# Fitting a minibinder to a VapC45 PIN-like protein

The surface this binder covers is largely helical. It combines a patch of leucines, a proline and an alanine with nearby polar groups, including an aspartate, a glutamine and exposed backbone. It belongs to a VapC45 PIN-like domain-containing protein from Actinomycetes, and the binder is an 86-residue miniprotein.

Target sequence: MYFTDENTLGLGKLMRSLGREDVLYPGHDRLPEVPRGSPDLDWMTVIGERELIVLTRDRRIRSRPAERRAYWQHGIRSVWIGAKQDLGPADQLQLFLRHEKRLKREITKRGPGPWSLSLGPSGVRPLRLPDPE

Starting binder: MKLVEEFLREVAKEFGSSKPEREVARLLATVVVKEVDEASEEEMRRKLESAMDALKEFYGLSDEFADRLLKKVMELFAELKREMEQ

The two are predicted to dock like this:
């Protein structure tokens, strides 16, 4: 089950529009505890409890100490889509669909969080997730 | 895939070179290729129509572009389906 954050909402909505039931996002009717506009620290608790995998184009979470601590505390597992490129949601979804089998295998291989992967044109790669210190 | 490449070239010719429009065409072609083995024509049409509604809102696409692209994508689906069944 995936979660797209506020900055990646277009991807989540497109996935749902294709009939997928394995994606949630802020304001989704199956995720009432995360309304639109929820602060990052609030939804990280929910995502950790529901064991969702974050799909996001936003790298800023990794640069903030409190958010790094929350990643560690809640065992957040995340996938940074287009980390080197700013992609529109259609291209984000195309890359996700192209590499989804590889992504699923990597998720299973890594098991419990916290960890991060990147998903780009060349496929799925590890991303370093700094410790909270 | 040869049919997908021809489809993308035709879309580029017919609709011009707008980046959002090419992104949309690539996505829809990808959906078709991945699901052509298992999806019926009606199932594919429903999925593509639903996706196009979201794409129109997000990218501000015209109804004319959306209708014409959907028609071409369904033609691609039919061509790929015929090749599989022969």
């Amino acid at each position: 089950m995936y979660f797209t954050d506020e900055n990646t909402l277009g991807l989540g909505k497109l996935m749902r529009s294709l009939g997928r039931e394995d994606v949630l996002y802020p304001g989704h009717d199956r995720l009432p505890e995360v309304p639109r506009g929820s602060p990052d620290l609030d939804w990280m608790t929910v995502i950790g409890e529901r064991e969702l995998i974050v799909l996001t184009r936003d790298r800023r979470i990794r640069s903030r100490p409190a958010e790094r601590r929350a990643y560690w505390q809640h065992g957040i597992r995340s996938v940074w889509i287009g980390a080197k490129q700013d992609l529109g949601p259609a291209d984000q979804l195309q890359l996700f669909l192209r590499h989804e089998k590889r992504l699923k295998r990597e998720i299973t291989k890594r098991g419990p969080g916290p960890w991060s992967l990147s998903l780009g044109p060349s496929g799925v790669r590890p991303l370093r997730l700094p410790d909270p210190e | 895939m040869k049919l997908v490449e021809e489809f993308l070239r035709e879309v580029a010719k017919e609709f011009g070179s707008s980046k959002p429009e090419r992104e949309v065409a690539r996505l829809l072609a990808t959906v078709v290729v991945k699901e052509v083995d298992e999806a019926s024509e009606e199932e594919m049409r429903r999925k593509l129509e639903s996706a196009m509604d979201a794409l129109k809102e997000f990218y501000g696409l015209s109804d004319e572009f959306a209708d014409r692209l959907l028609k071409k994508v369904m033609e691609l689906f039919a061509e790929l389906k015929r090749e599989m069944e022969q």

At the start, the binder's second helix lies against target Ala90, Asp91, Leu93, Gln94 and Leu97 and also reaches Leu18. Its third helix meets target Leu14, Ser17, Leu18, Pro89 and Ala90.

Structures and outcomes here are all computed, so each verdict reflects a predicted score and no measured affinity. Every substitution is in the binder, and each variant is compared with the parent sequence, meaning the best design so far.

## 1. S17G and A51L

Binder Ser17 lies in a loop with no lasting target contact, while Ala51, in the third helix, touches target Leu18. What happens when they become glycine and leucine?

Predicted binding is stronger, and this variant becomes the parent sequence. Leu51 reaches both target Leu14 and Leu18, while binder Gly17 makes no steady contact. Binder Lys47 now meets Leu18, and Phe58 shifts from target Pro89 toward Lys13 and Leu14. Fuller coverage of the leucine patch is the likely benefit, although the two substitutions are not tested separately.

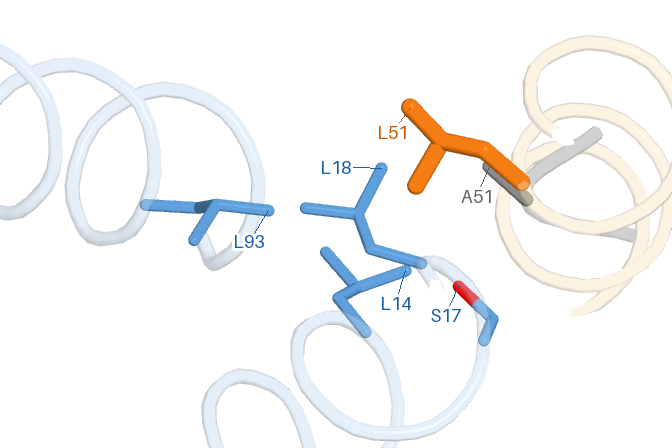
A51L near target Leu14, Ser17, Leu18 and Leu93, with the old side chain gray, the new one orange and target residues blue. The close-ups each come from a single predicted structure, whose polar contacts are dashed; a bond that most other predictions lack is treated as absent in the text.

## 2. L51F and L55F

Binder Leu51 rests against target Leu14 and Leu18, and Leu55, one turn along, also meets Leu14. How do two phenylalanines fare here?

The modelled interaction gets much weaker, and the binder can no longer be placed reliably. Both positions stay hydrophobic, so shape is the probable difficulty: two rigid rings may not fit where branched leucines do.

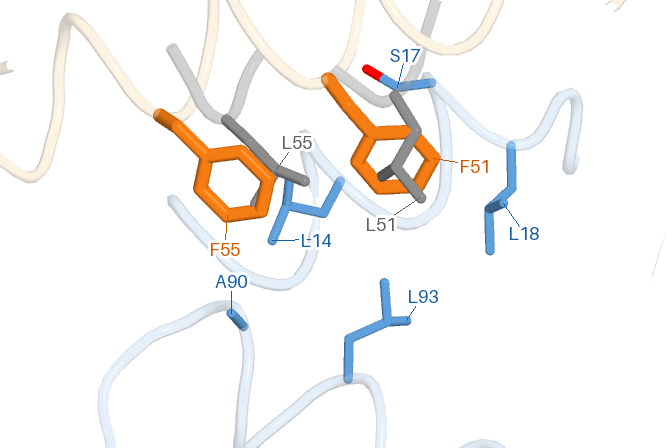
L51F and L55F near target Leu14, Leu18 and Leu93.

## 3. E23W, L51Y and F58N

Binder Glu23, in the second helix, touches target Ala90 and Asp91 and hydrogen-bonds to the Asp91 backbone. Leu51 covers the target's leucine pair, and Phe58 contacts target Gly10, Lys13 and Leu14. What follows from tryptophan, tyrosine and asparagine at these sites?

This variant is far inferior by the score, with no dependable binding arrangement. The two large rings could crowd the interface, and asparagine offers little hydrophobic cover, but their effects cannot be separated.

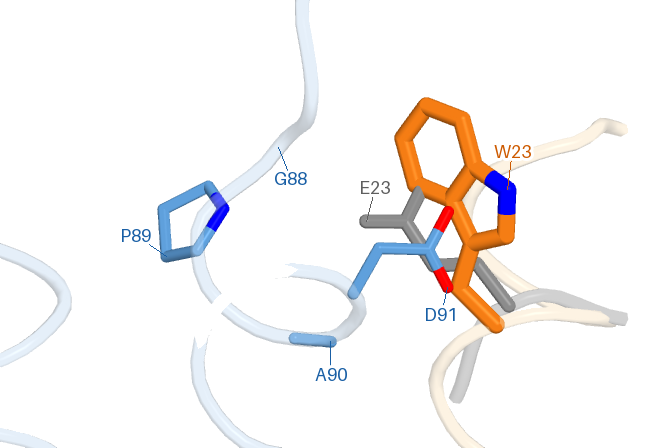
E23W near target Pro89, Ala90 and Asp91, with the variant overlaid on the earlier design's pose.

## 4. E23D, K34E and Y59K

Binder Glu23 sits near the like charge of target Asp91. Lys34 touches target Leu97 and Tyr59 touches target Ala90, each also hydrogen-bonding to its partner's backbone. How does this redistribution of charge affect the complex?

Predicted binding is much weaker, and the binder's placement becomes uncertain. Aspartate keeps the negative charge at position 23, glutamate cannot donate lysine's hydrogen bond, and lysine removes the ring that covers Ala90. Any of these could contribute.

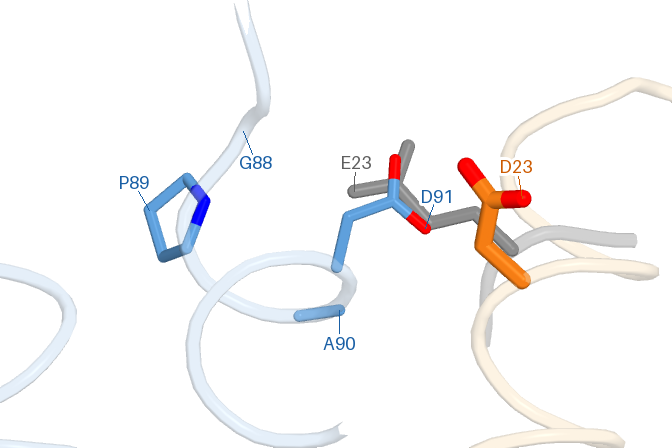
E23D near target Pro89, Ala90 and Asp91.

## 5. E23S

Binder Glu23 contacts target Ala90 and Asp91, with its negative charge close to the aspartate's. What does a small, neutral serine do in its place?

The modelled interaction gets stronger, and E23S is carried forward. Ser23 hydrogen-bonds to Asp91. Because this substitution stands alone, the gain belongs to it, probably because a hydroxyl donor replaces a repelling carboxylate.

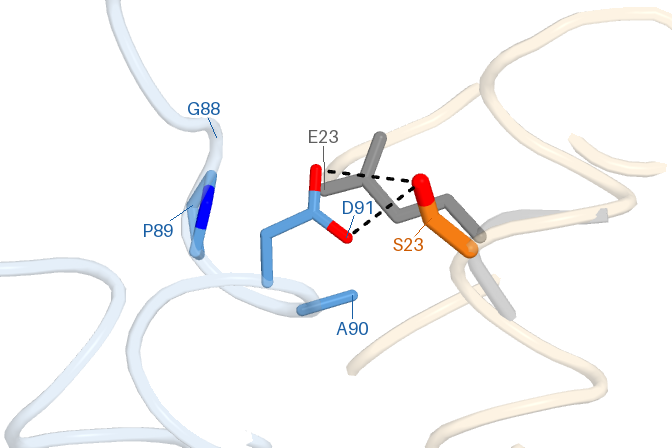
E23S near target Pro89, Ala90 and Asp91.

## 6. E75R

Binder Glu75, in the fourth helix, has no steady contact with the target. Does reversing its charge matter?

The score is essentially unchanged, and the parent sequence stays. Arg75 also lies away from the target, which likely explains the indifference. Binder Lys34 picks up contact with target Leu97, without evident benefit.

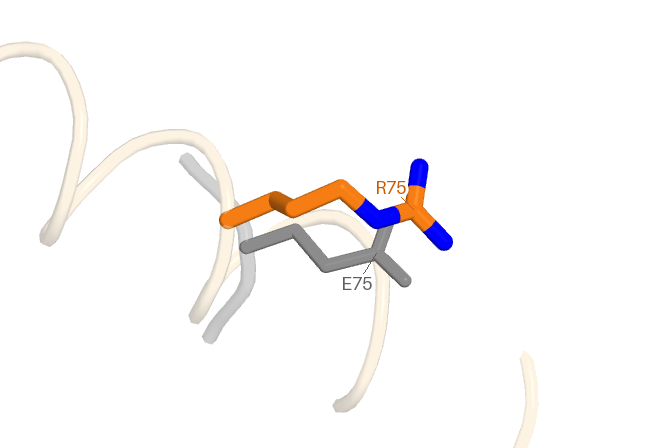
E75R, with no target residue near enough to be drawn.

## 7. F58Y

Binder Phe58, in the third helix, lies against target Gly10, Lys13 and Leu14. What is the effect of adding a hydroxyl to its ring?

Predicted binding stays about level, so Phe58 is retained. Tyr58 contacts target Pro89 instead, as does binder Tyr59. One set of contacts appears to compensate for the other.

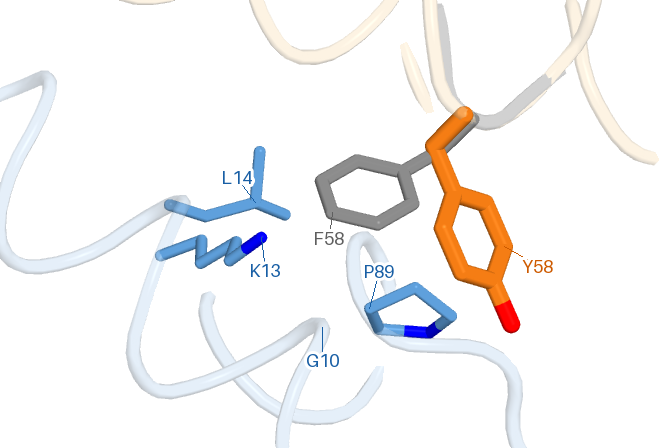
F58Y near target Gly10, Lys13, Leu14 and Pro89.

## 8. T30Y and Y59M

Binder Thr30 hydrogen-bonds to target Gln94 and touches both it and Leu97. Tyr59 covers target Ala90 and bonds to its backbone. How do tyrosine at 30 and methionine at 59 compare?

The pair is inferior by the score and is dropped. Tyr30 reaches Gln94, Leu97 and target Arg98, and Met59 still meets Ala90, but both hydrogen bonds disappear. Binder Val31 also loses target Leu18. The extra reach seemingly does not repay these losses.

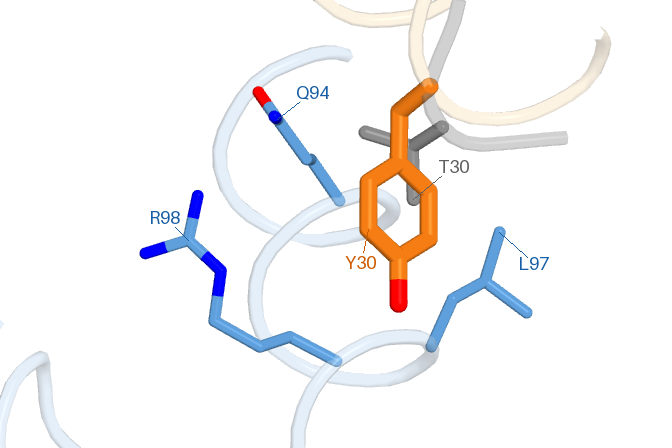
T30Y near target Gln94, Leu97 and Arg98.

## 9. L55K

Binder Leu55 sits against target Leu14. What happens with lysine, which is longer and positively charged?

Predicted binding is far weaker, and no trustworthy arrangement emerges. This single substitution shows how sensitive position 55 is. The likely cost is pulling a charged group out of water into a hydrophobic contact.

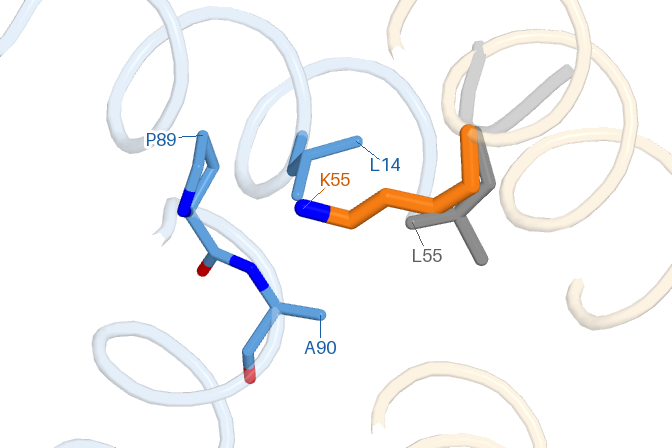
L55K near target Leu14, Pro89 and Ala90, with the variant overlaid on the earlier design's pose.

## 10. M1S, K34V and F58M

Binder Met1 has no lasting target contact, Lys34 hydrogen-bonds to the backbone of target Leu97, and Phe58 meets target Gly10, Lys13 and Leu14. What do serine, valine and methionine bring?

This variant is superior by the score and becomes the parent sequence. Met58 spans target Gly10, Leu14 and Pro89. Ser1 stays clear of the target, Val34 only grazes Leu97, and binder Lys47 loosens its contact with target Leu18. A flexible methionine bridging both sides of the site is a plausible explanation, though no variant isolates it.

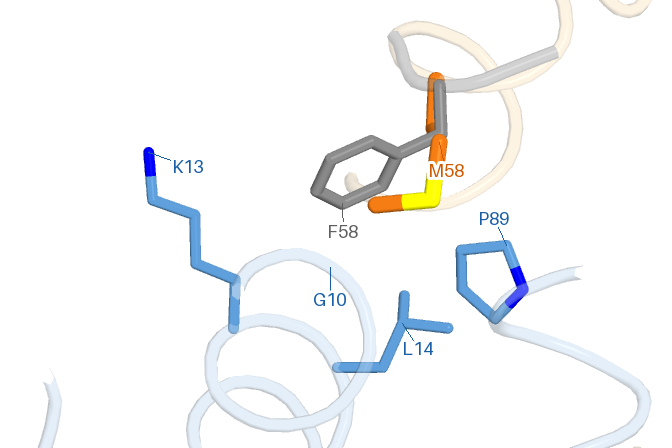
F58M near target Gly10, Lys13, Leu14 and Pro89.

## 11. K47H, S50P and L51F

In the binder's third helix, Lys47 brushes target Ser17 and Leu18, Ser50 hydrogen-bonds to the Ser17 backbone, and Leu51 covers Leu14 and Leu18. How does the helix fare with histidine, proline and phenylalanine?

The modelled interaction gets much weaker. His47 just reaches Leu18, and Pro50 has no steady contact. Phe51 touches more of the target, namely Leu14, Ser17, Leu18 and Leu93. The lost hydrogen bond, proline's tendency to distort helices or crowding by the ring may outweigh that reach.

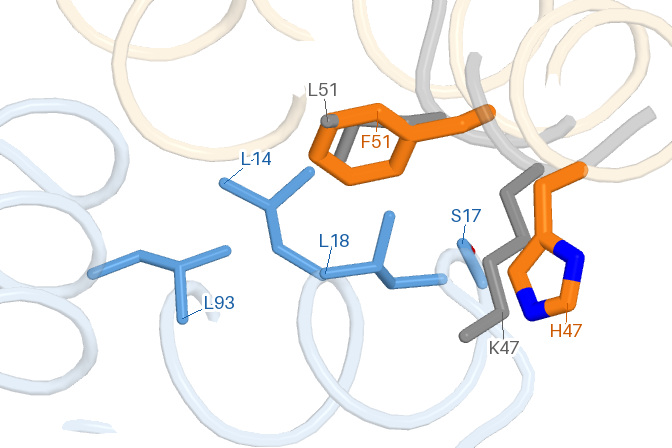
L51F and K47H near target Leu14, Ser17, Leu18 and Leu93.

## 12. S23R and M58Y

Binder Ser23 hydrogen-bonds to target Asp91, while Met58 links target Gly10, Leu14 and Pro89. What results from arginine and tyrosine?

Predicted binding is much weaker. Arg23 forms a salt bridge with Asp91, and binder Arg26 gains contact with target Gln94, but Tyr58 keeps only Pro89. The contacts do not fully explain so large a drop, since tyrosine matches phenylalanine in variant 7. Methionine may suit 58 better than either ring, or Arg23 may sit poorly beside the positive Arg26.

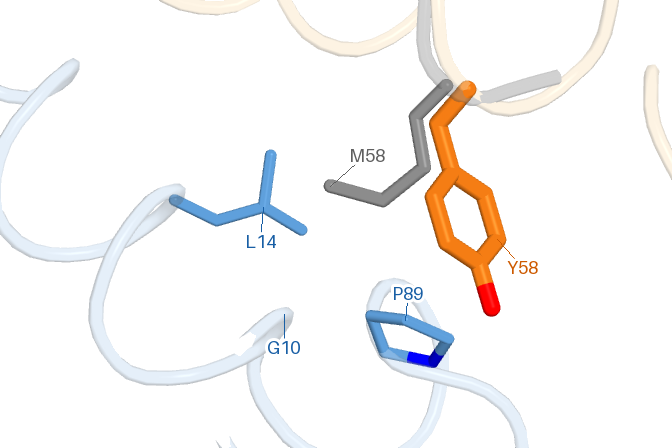
M58Y near target Gly10, Leu14 and Pro89.

## 13. K47F, S50T and A54L

Binder Lys47 lightly contacts target Ser17 and Leu18, Ser50 bonds to the Ser17 backbone, and Ala54 skims target Leu14 and Ser17. What happens when all three gain bulk?

By the score, the variant is far inferior, and its position on the target is unresolved. Enlarging three successive turns of one helix may prevent it from lying close, but no single substitution can be blamed.

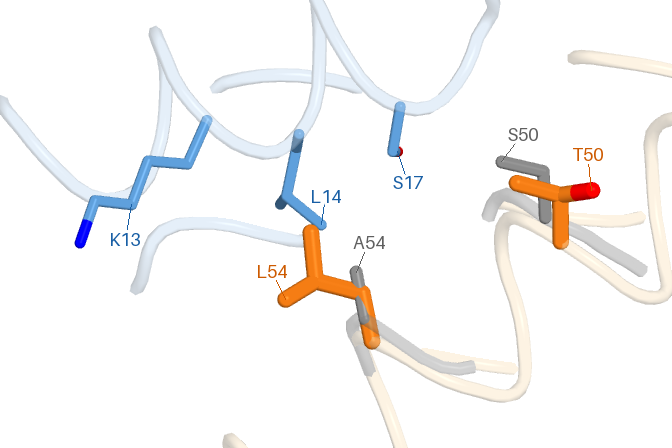
A54L and S50T near target Lys13, Leu14 and Ser17.

## 14. V36A, L51A and A54L

Binder Val36 is a loop residue without steady target contact. Leu51 covers target Leu14 and Leu18, and Ala54 skims Leu14 and Ser17. What if Val36 shrinks while the other two exchange side chains?

The modelled interaction holds about steady, and the parent sequence is kept. Ala36 stays out of contact. Ala51 retains only Leu18, but Leu54 meets target Lys13 and Leu14, and binder Lys47 now touches Leu18 and bonds to its backbone. Leu14 can apparently be covered from either position. Leucine at 54 is therefore tolerable, at least beside a small residue 51.

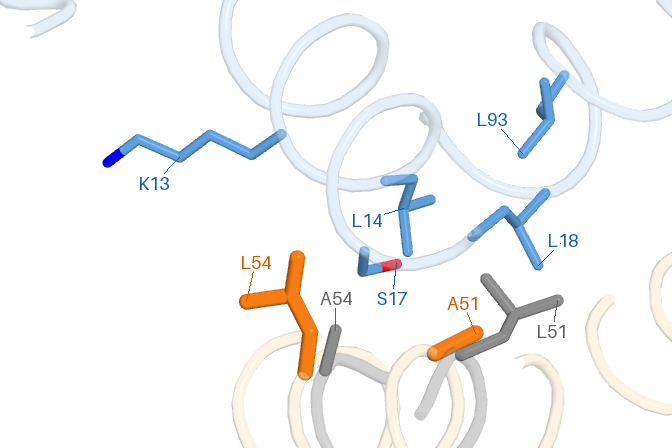
L51A and A54L near target Lys13, Leu14, Ser17 and Leu18.

## 15. S23I, L51F and Y59F

Binder Ser23 hydrogen-bonds to target Asp91, Tyr59 bonds to the backbone of target Ala90, and Leu51 rests on the target's leucine pair. How does a more hydrophobic trio compare?

Predicted binding is far weaker. Ile23 and Phe59 lack hydroxyls and only graze Ala90, while Phe51 again reaches target Leu14, Ser17, Leu18 and Leu93. Binder Arg26 and Lys47 gain contact with Gln94 and Leu18, respectively. However, binder Ser50 loses its bond to Ser17, Leu55 leaves Leu14, and Met58 leaves target Gly10. The ring may be wedging the third helix away, compounding the loss of polar anchors.

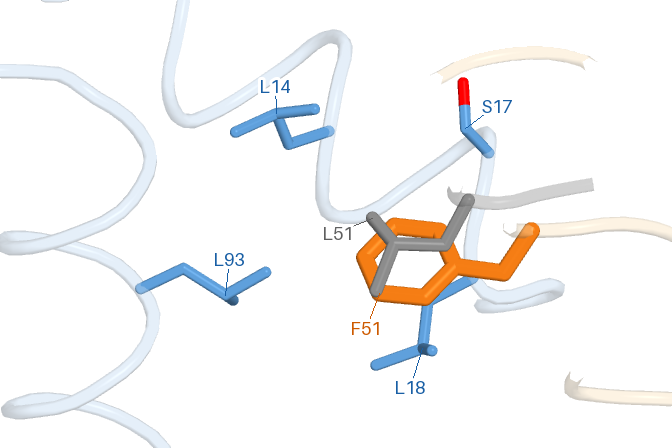
L51F near target Leu14, Ser17, Leu18 and Leu93.

## 16. R26A, L51M and L55E

Binder Arg26 forms a salt bridge with target Asp91, and Leu51 and Leu55 share target Leu14. What follows from alanine, methionine and glutamate?

The variant is far inferior by the score, and the binder finds no reliable placement. Alanine cannot make the salt bridge, and Glu55 puts a charge where lysine also fares badly. Either could account for the result, so methionine at 51 cannot be judged alone.

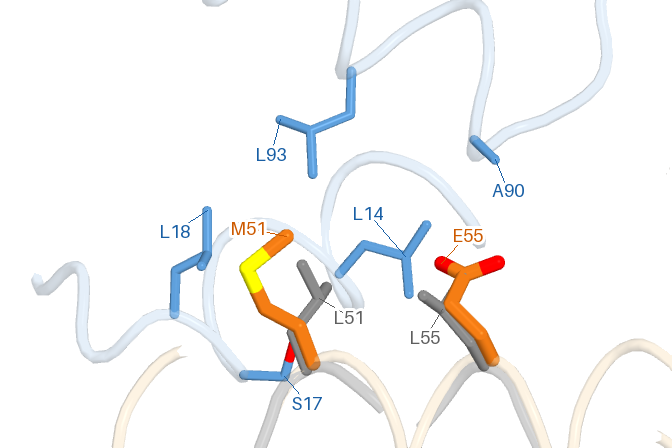
L51M and L55E near target Leu14, Leu18 and Leu93, with the variant overlaid on the earlier design's pose.

## What this target wants from a binder

The best design overall is variant 10, carrying M1S, S17G, E23S, K34V, A51L and F58M. Its predicted binding is much stronger than the starting binder's, and its interface is modelled with confidence.

Final binder: SKLVEEFLREVAKEFGGSKPERSVARLLATVVVVEVDEASEEEMRRKLESLMDALKEMYGLSDEFADRLLKKVMELFAELKREMEQ

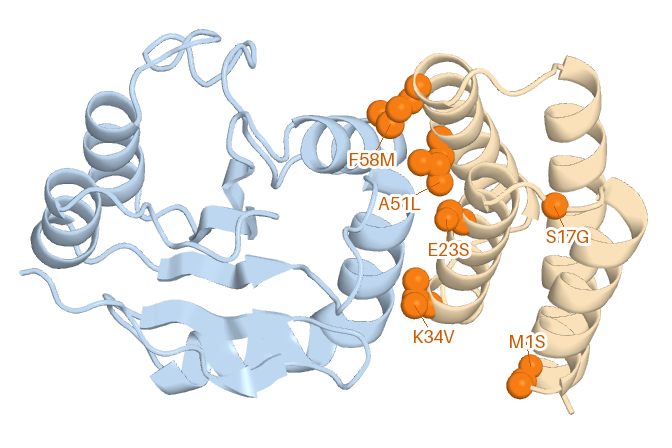
The whole final complex, with the target pale blue, the binder pale orange and side chains that differ from the start as orange spheres.

The predictions favor medium-sized, nonaromatic hydrophobic side chains over target Leu14 and Leu18. Binder Leu51 and Leu55 supply these, with Val31 on Leu18 and Met58 extending to target Gly10 and Pro89. Binder Leu27 covers target Ala90, Leu93 and Gln94, although neither it nor Val31 is varied.

Around this core, the predictions favor well-placed hydrogen-bond donors. Target Asp91 pairs with a small, neutral binder Ser23 and a positive Arg26. Binder Thr30 bonds to target Gln94, while Ser50 and Tyr59 bond to the backbones of target Ser17 and Ala90.

The clearest things to avoid are a charge at binder position 55 and an acid at 23. Every variant with a ring at 51, or without the hydroxyls at 30, 50 or 59, also has weaker predicted binding, though always alongside other substitutions. A side chain that reaches more of the target does not necessarily make a better design, especially when existing hydrogen bonds are lost.